A lysine at the start of a helix, followed directly by a proline, was the most distinctive residue of this site on a bacterial transcriptional regulator of the ArsR family. Beside it lay a short loop and two further helices, mixing charged and hydrophobic side chains.

The target sequence: MSDVFSALAHPVRREVLRLLRDGPMTAGALADRFDVAKPTMSRHFAALKDAGLIQAERTGNQIRYRLNVSVAEELMALMMDLFKTTGSSKEVPK

The starting antibody Fv: VH: QVQLVQSGAEVKKPGSSVKVSCKASGYDFEDYAIHWVRQAPGQGLEWIGVILPLDGDTAYNQKFKGRATITADKSTSTAYMELSSLRSEDTAVYYCAREAGLFRGGRAEIAVWGQGTLVTVSS VL: QIQLTQSPSSLSASVGDRVTITCSASSSVDRLYWYQQKPGKAPKAWIYKDKPHDSGVPSRFSGSGSGTDYTLTISSLQPEDFATYYCQQSEDDPVTFGGGTKVEIK

Backbone model:
């Protein structure tokens, strides 16, 4: 989980996750959405995969990525807990 | 506006090292990859490698792996390329260049180039 | 790694001529870029496949091709077009460039 925040620091990586919301995409189809060289995109995909945010599936010579939904849900829950302002399970004085 | 300003020309002896700097301005340095490309006199362009300044991650042309080291200093918005064990064949103009890099359609990948740094290797 | 072979390596042409430059890849490439370089200057991004980099690229320049064979065409050569043109791919690691085509006045 600690690697997730480092992985999310880059705007290209956040947009990759956004693109994958609608279903899996090939590495090539993802890379074509950016003015980013494929060697650079490979480093972005590696960072997201190592953080557990995306999963790879090899089909022949192509790699297809999908969101790791459980990790995404855990991240959303963590963020909601960190910024909670009222009505928590934690007792509030006064 | 986006600028890449490189360090000045260098004359080196065989077997030594050179470190070329590339000072970036006019954009969020961490967000865009920097490529290094060289051009020997009268010859074509040769890719050396790329760095992501945010986390310092790199990829190298296998030809230069072991001799080239690309780094970035986020606090000064400066990328560096160091080439060791210099030979006469390494005499070239060395360019840094920024990727176009974010959410624009693929009209260019390597779009903003520094002015080039001539490195001459001679005995 | 993907090799790019440009042809011809140089050519001489007159103002007004139609010029065609080819770039052949050793394997299929989709991400294919063209650069213009004038002497003493850094390369400039010029054409992506069949599209100009920006509005500064004159309409007489066009790109075409797919797979392994790409062309850059100048429909009516002008004095400012005398330069060296490079193709470049980033389909696979490492990034590679073609050997260049020098366009000279004759």
């Amino acid at each position: 989980m600690s690697d997730v925040f480092s992985a999310l620091a880059h705007p290209v990586r956040r947009e990759v996750l956004r693109l994958l919301r609608d279903g899996p995409m090939t590495a090539g189809a993802l890379a074509d959405r950016f003015d980013v060289a494929k060697p650079t995109m490979s480093r972005h995909f590696a960072a997201l995969k190592d953080a557990g945010l995306i999963q790879a599936e090899r089909t022949g010579n192509q790699i297809r990525y999908r969101l790791n939904v459980s990790v995404a849900e855990e991240l959303m829950a963590l963020m909601m807990d960190l910024f909670k302002t009222t009505g928590s399970s934690k007792e509030v004085p006064k | 506006q986006v600028q890449l300003v490189q360090s000045g020309a260098e004359v080196k002896k065989p077997g030594s090292s050179v470190k070329v700097s590339c000072k970036a301005s006019g954009y969020d340095f961490e967000d865009y990859a920097i490529h290094w490309v060289r051009q020997a006199p009268g010859q074509g362009l040769e890719w050396i490698g790329v760095i992501l300044p945010l986390d310092g991650d790199t990829a190298y042309n296998q030809k230069f792996k072991g001799r080239a080291t690309i780094t970035a200093d986020k606090s000064t918005s400066t990328a560096y390329m160091e080439l060791s064990s210099l030979r006469s064949e390494d005499t070239a103009v060395y360019y840094c260049a920024r990727e176009a890099g974010l959410f624009r359609g693929g009209r260019a990948e390597i779009a903003v180039w520094g002015q080039g740094t001539l490195v001459t290797v001679s005995s | 790694q993907i090799q790019l072979t440009q042809s011809p390596s140089s050519l001489s042409a007159s103002v007004g001529d139609r010029v065609t430059i080819t770039c052949s890849a050793s394997s299929s490439v989709d991400r294919l870029y063209w650069y213009q370089q004038k002497p003493g200057k850094a390369p400039k991004a010029w054409i992506y496949k069949d599209k100009p980099h920006d509005s500064g690229v004159p309409s007489r320049f066009s790109g075409s091709g797919s797979g392994t064979d790409y062309t850059l065409t100048i429909s009516s050569l002008q004095p400012e077009d005398f330069a060296t043109y490079y193709c470049q791919q980033s389909e696979d690691d490492p990034v590679t460039f073609g050997g260049g085509t020098k366009v000279e006045i004759k």

All structures here were modeled, and their consequences for binding are estimates that no experiment has checked. Numbering runs sequentially along each chain, with antibody residues marked heavy or light and the others belonging to the target.

The first design combined heavy Leu52Ile with light Ser90Trp/Glu91Asp. The leucine had rested on Thr40 and His44, the serine had grazed Lys38, and the glutamate had formed a salt bridge with that lysine. Predicted to bind better, this became the current lead. The isoleucine also reached Arg43 and the tryptophan lay against Ala37, although the shorter aspartate gave up the salt bridge. Added packing may have outweighed that loss, but no single change could be credited.

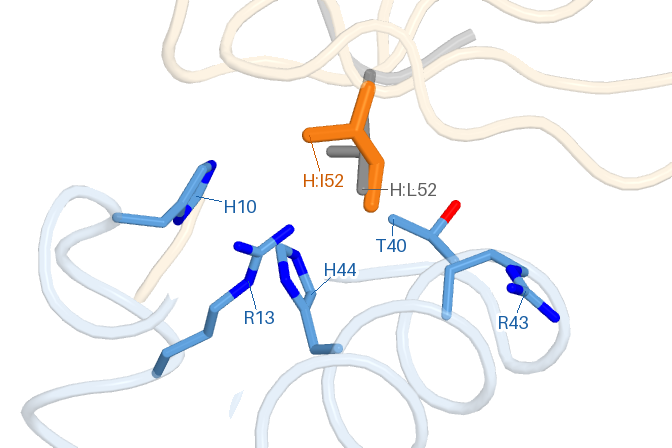
Heavy Leu52Ile near Thr40, Arg43 and His44, with the old side chain gray, the new one orange and target residues blue. Dashes in these pictures mark polar contacts in a single prediction; the discussion ignores those that don't recur across predictions.

Heavy Asp31Ile altered a CDR-H1 residue that touched Pro11 and hydrogen-bonded to His10 through its backbone. Predicted binding was about the same, so the lead stood. Isoleucine kept both contacts and added packing against His10. Since the hydrogen bond came from the main chain, the side chain probably mattered little.

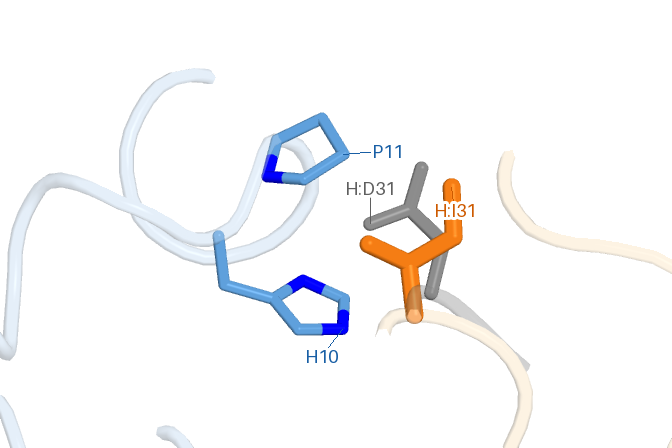
Heavy Asp31Ile beside His10 and Pro11.

Heavy Asp57Lys and light Arg31Asn replaced the salt-bridge partners of Arg43 and Asp32, respectively. The design was predicted to bind far worse and could not be placed reliably on the target. A lysine facing Arg43 would plausibly be repelled, though its effect was not separated from that of the light-chain change.

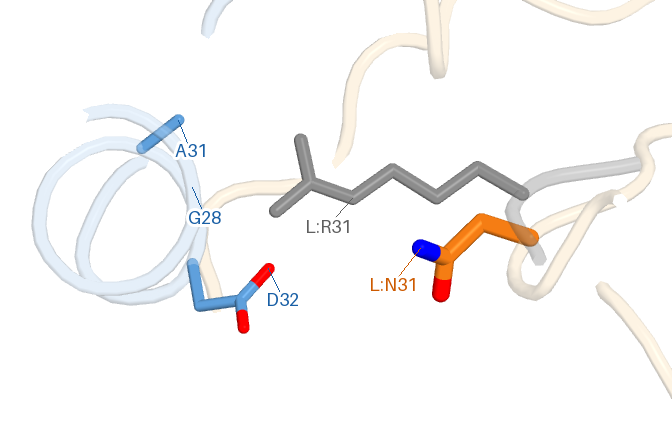
Light Arg31Asn near Ala31 and Asp32, overlaid on the earlier pose.

Next came heavy Ile52Val with light Trp90Asp, where the isoleucine had contacted Thr40, Arg43 and His44 and the tryptophan had covered Ala37. Predicted binding was far worse, with no dependable structure to inspect. The shorter valine may have left a gap against the helix, but the pair did not reveal whether either change was harmful alone.

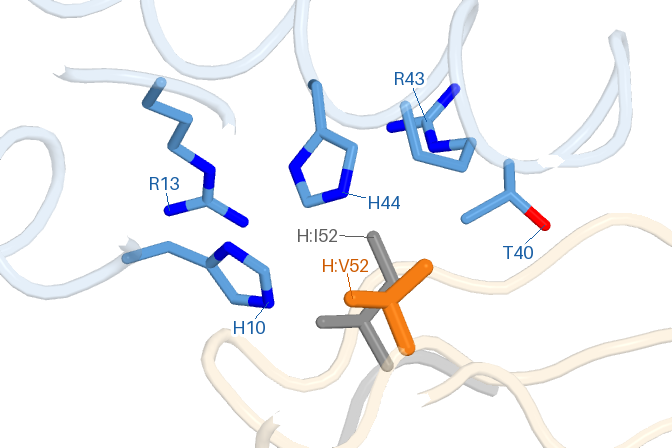
Heavy Ile52Val near Thr40, Arg43 and His44, superimposed on the earlier pose.

Heavy Leu54Tyr/Leu102Trp and light Asp91Tyr introduced three aromatic side chains. Heavy Leu54 had sat against Ala9 and His10, heavy Leu102 had touched Val12 and shared a backbone hydrogen bond with Asp35, and the aspartate had only brushed Lys38. This combination was predicted to bind far worse. Its binding mode was uncertain, and crowding at one or more of these positions was a reasonable guess.

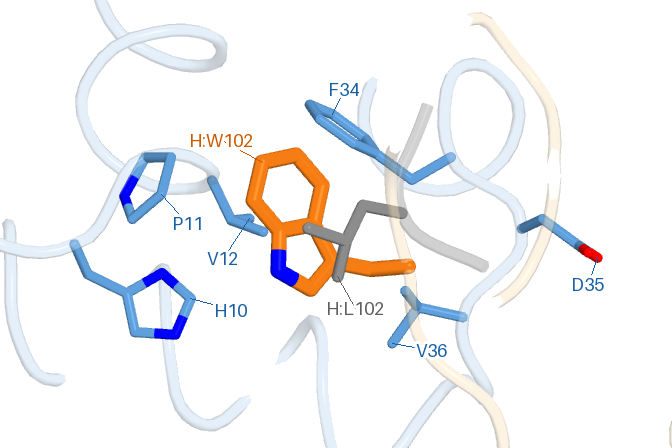
Heavy Leu102Trp among Pro11, Val12, Phe34 and Asp35.

Heavy Asp55Gln changed the CDR-H2 residue that formed a salt bridge with Arg13. On its own, it made predicted binding far worse and left the antibody without a settled orientation. Glutamine can hydrogen-bond but is longer and uncharged, which suggested that Arg13 needed a compact, negative partner.

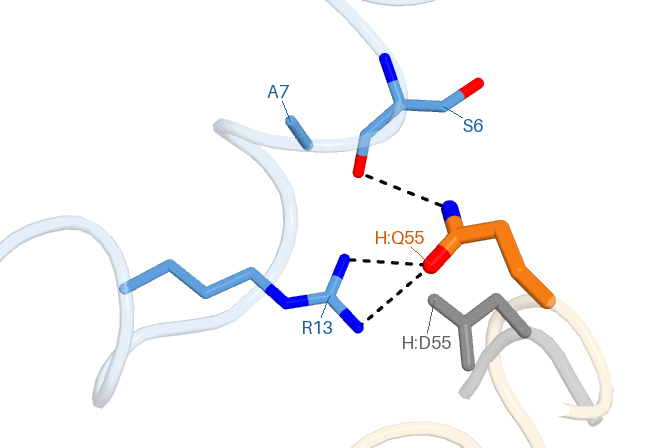
Heavy Asp55Gln with Ser6, Ala7 and Arg13.

In heavy His35Tyr/Gly105Ile, both original residues had made only glancing contact, the histidine with Ala37 and Thr40 and the glycine with the stretch from Asp32 to Asp35. The pair was predicted to bind far worse, and no trustworthy contacts emerged. There may have been no room for larger residues, or CDR-H3 may have needed glycine's backbone freedom.

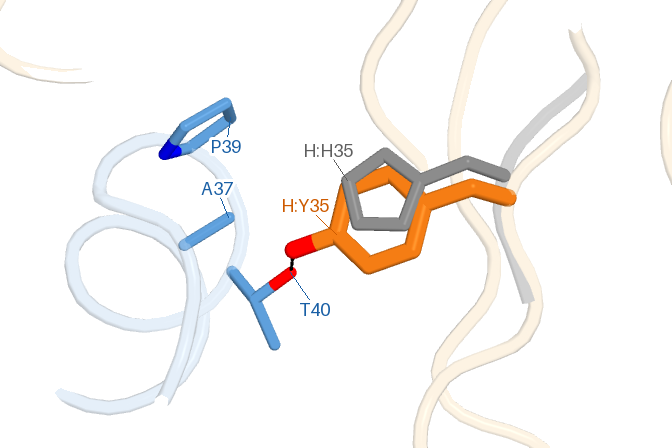
Heavy His35Tyr near Ala37, Pro39 and Thr40.

Heavy Leu54Tyr was then made alone, at the leucine lying against Ala9 and His10. The prediction was for far worse binding, without a well-defined complex. This patch apparently could not accommodate the longer, rigid ring, and the change could by itself have accounted for the result of the three-aromatic design.

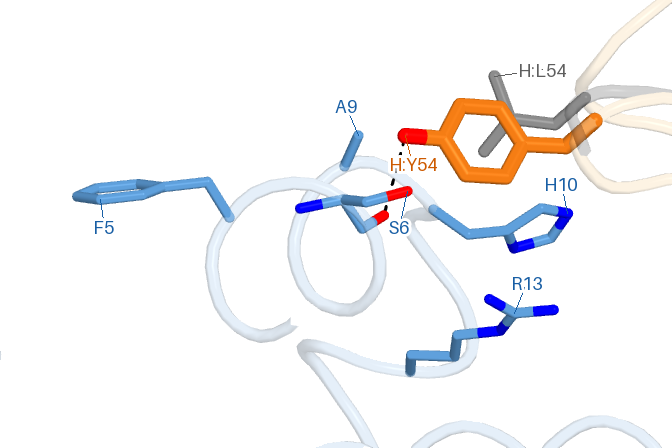
Heavy Leu54Tyr beside Ala9, His10 and Arg13.

Heavy Thr58Lys/Gly106Glu was combined with light Arg31Lys. The threonine had skimmed Arg43, the glycine had skimmed Asp32 and Phe34, and the arginine had paired with Asp32. Predicted binding hardly moved, and the lead was retained. Heavy Lys58 made a backbone hydrogen bond to Arg43, while the glutamate found no stable partner. Light Lys31 traded the salt bridge for hydrogen bonds to the backbone of Ala31, Phe34 and Val36, so gains and losses may have canceled.

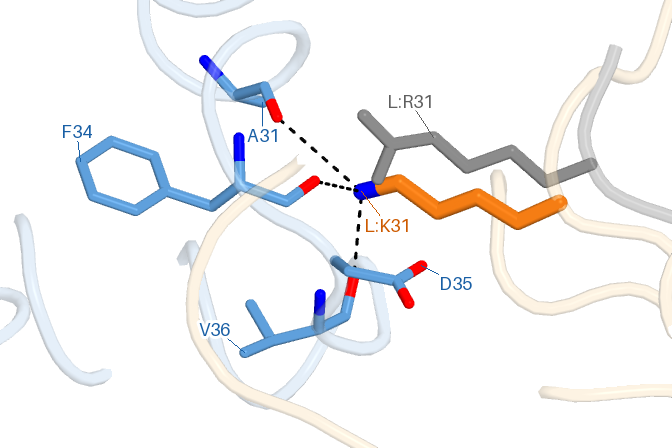
Light Arg31Lys near Ala31, Phe34 and Val36, with the old binder laid onto the new pose.

Heavy Ala100Ser and light Pro94Ser involved an alanine just within reach of Asp35 and a proline with no consistent target contact. The design was predicted to bind better and took over as the current lead. The serines made only marginal contact, with Asp35 and Pro39 respectively, while light Trp90 gained packing against Pro39 and heavy Ile52 lost it against Arg43. These contacts did not readily explain the gain, which may have come from loop shape.

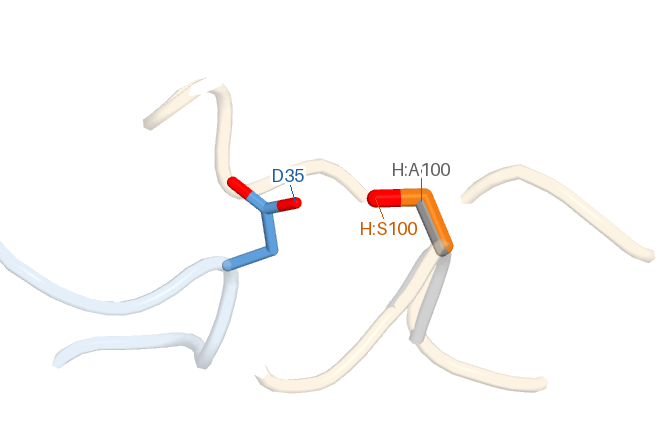
Heavy Ala100Ser next to Asp35.

Heavy Glu99Met was paired with light Ser94Leu. The glutamate had nestled against Val36, Ala37 and Thr40, hydrogen-bonding to Thr40 and the Ala37 backbone, whereas the serine had merely grazed Pro39. Far worse binding was predicted, and the placement became unreliable. Methionine could not reproduce the carboxylate's hydrogen bonds, a likely cause, though the leucine may have contributed.

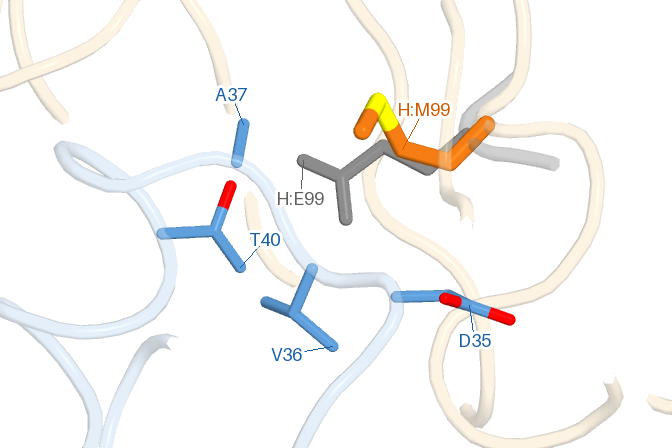
Heavy Glu99Met near Val36, Ala37 and Thr40, overlaid on the earlier pose.

Another design joined heavy Leu54Tyr/Phe103Trp to light Asp91Gly. The leucine had contacted Ala9 and His10, the phenylalanine had lain among Pro11, Val12, Glu15 and Phe34, and the aspartate had brushed Lys38. It was predicted to bind far worse, with no clear docking geometry. Because heavy Leu54Tyr had already been damaging alone, little could be inferred about its companions.

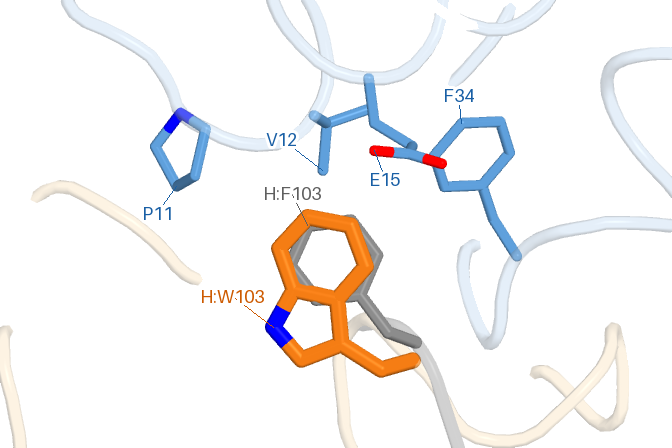
Heavy Phe103Trp among Pro11, Val12, Glu15 and Phe34.

Heavy Glu99Ser/Gly106Lys came with light Trp90Leu. In the lead, the glutamate hydrogen-bonded to Ala37 and Thr40, the glycine backbone bonded to Asp35, and the tryptophan spanned Ala37 through Pro39. Predicted binding was far worse, and the model gave no credible interface. Serine was probably too short to stand in for glutamate, although neither replacement of heavy Glu99 was examined alone.

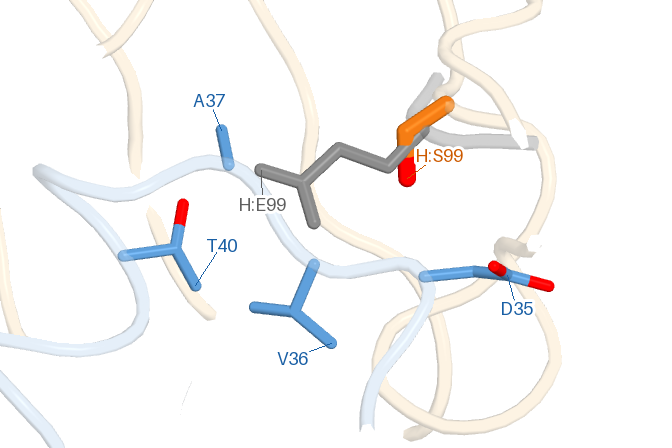
Heavy Glu99Ser near Val36, Ala37 and Thr40, superimposed on the earlier pose.

Heavy Val50Tyr/Thr58Val changed two CDR-H2 residues that had scarcely reached Thr40 and Arg43, respectively. This design was predicted to bind far worse. With no reliable complex, the cause stayed open, but a tyrosine in a space sized for valine could have pushed the target helix away.

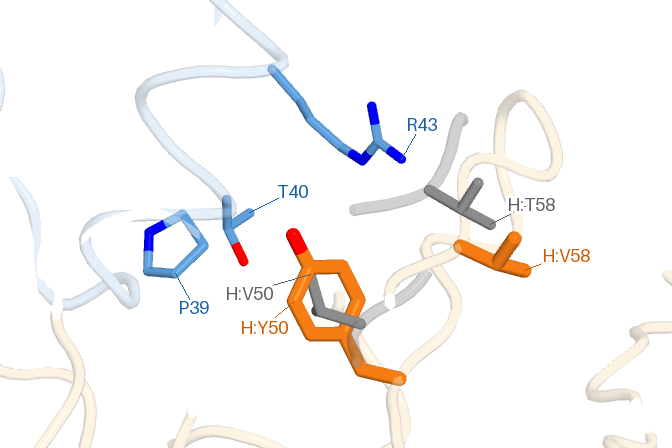
Heavy Val50Tyr/Thr58Val with Pro39, Thr40 and Arg43.

Light Trp90Asp was made by itself, replacing the ring that lay across Ala37, Lys38 and Pro39. It was predicted to bind far better and became the current lead. The aspartate packed against Lys38 and hydrogen-bonded to its backbone, while light Arg31 regained contacts with Lys38 and the Val36 backbone. A small carboxylate probably suited the exposed amide and positive charge at the start of this helix. The same change had fared badly alongside heavy Ile52Val, so either the valine was responsible or the aspartate depended on the two serines acquired since.

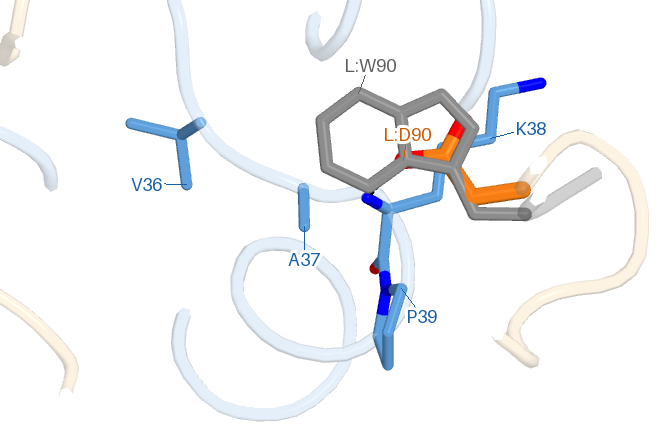
Light Trp90Asp beside Ala37, Lys38 and Pro39.

Heavy Asp57Ser/Glu109Gly was combined with light Arg31Tyr. The aspartate had paired with Arg43, the glutamate had rested on Val36 and Ala37, and the arginine had engaged Asp32, Val36 and Lys38. The design was predicted to bind about equally well and was not carried forward. The serine only grazed Arg43, the glycine made no lasting contact, and the tyrosine leaned on Asp32. That target residue gained a salt bridge with heavy Arg107 and a backbone hydrogen bond with heavy Gly106, which may have offset the losses.

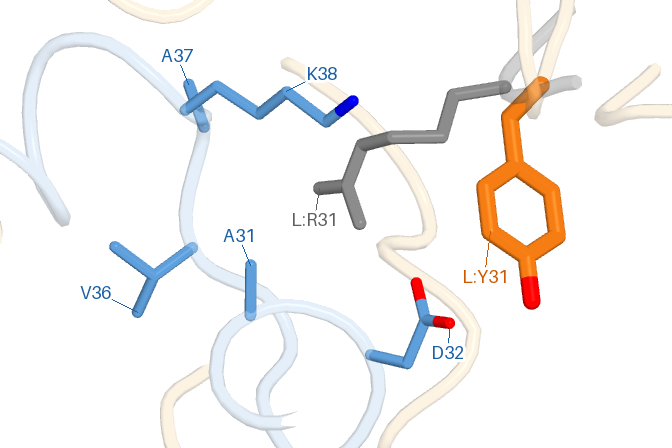
Light Arg31Tyr near Asp32, Val36 and Lys38.

Heavy Ser100Asn/Leu102Phe altered CDR-H3 where the serine had brushed Asp35 and the leucine had touched Val12. Predicted binding was essentially unchanged, leaving the lead in place. The asparagine hydrogen-bonded to Asp35 and the new ring reached Pro11, Val12 and Phe34, but heavy Phe103 lost Pro11 and Glu15. The neighboring rings seemed to compete for one surface.

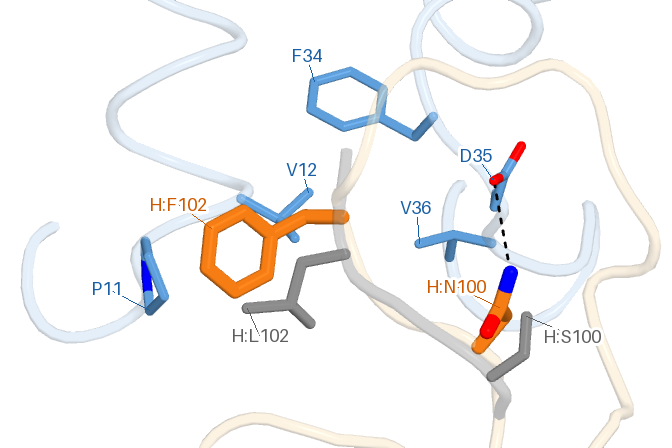
Heavy Ser100Asn/Leu102Phe with Pro11, Val12, Phe34 and Asp35.

The best design overall carried heavy Leu52Ile/Ala100Ser and light Ser90Asp/Glu91Asp/Pro94Ser. It was predicted to bind far better than the start, with a confidently modeled interface.

Its sequence: VH: QVQLVQSGAEVKKPGSSVKVSCKASGYDFEDYAIHWVRQAPGQGLEWIGVIIPLDGDTAYNQKFKGRATITADKSTSTAYMELSSLRSEDTAVYYCARESGLFRGGRAEIAVWGQGTLVTVSS VL: QIQLTQSPSSLSASVGDRVTITCSASSSVDRLYWYQQKPGKAPKAWIYKDKPHDSGVPSRFSGSGSGTDYTLTISSLQPEDFATYYCQQDDDDSVTFGGGTKVEIK

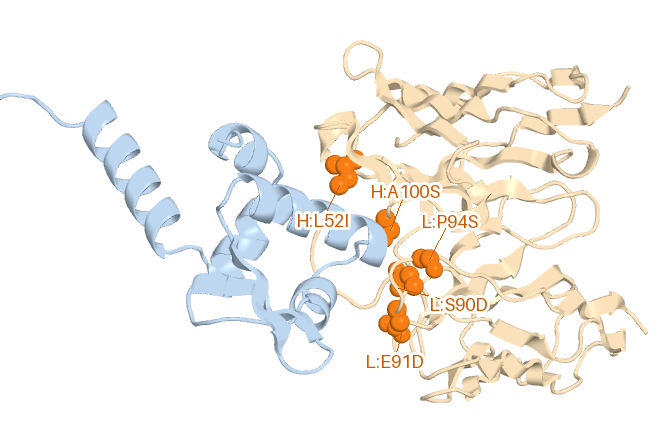
The final complex, with the target pale blue, the binder pale orange and side chains that differ from the start shown as orange spheres.

For this target, the predictions favored well-placed carboxylates: light Asp90 at the Lys38 backbone, heavy Asp55 opposite Arg13 and, on less direct evidence, heavy Glu99 at Ala37 and Thr40. Around them, the preferred design fitted hydrophobic side chains closely, with heavy Ile52 on Thr40 and His44, heavy Leu54 on Ala9 and His10, and heavy Leu102 and Phe103 around Val12. The backbone of heavy Gly105 through Arg107 held Asp35.

Heavy position 31 tolerated substitution, and the salt bridges from heavy Asp57 and light Arg31 were dispensable in one combination. The predictions argued most directly against tyrosine at heavy 54 and glutamine in place of the acid at heavy 55. From combined changes only, they also discouraged a positive charge at heavy 57, valine at heavy 52, replacement of heavy Glu99, and added bulk at heavy 35, 50 or 105.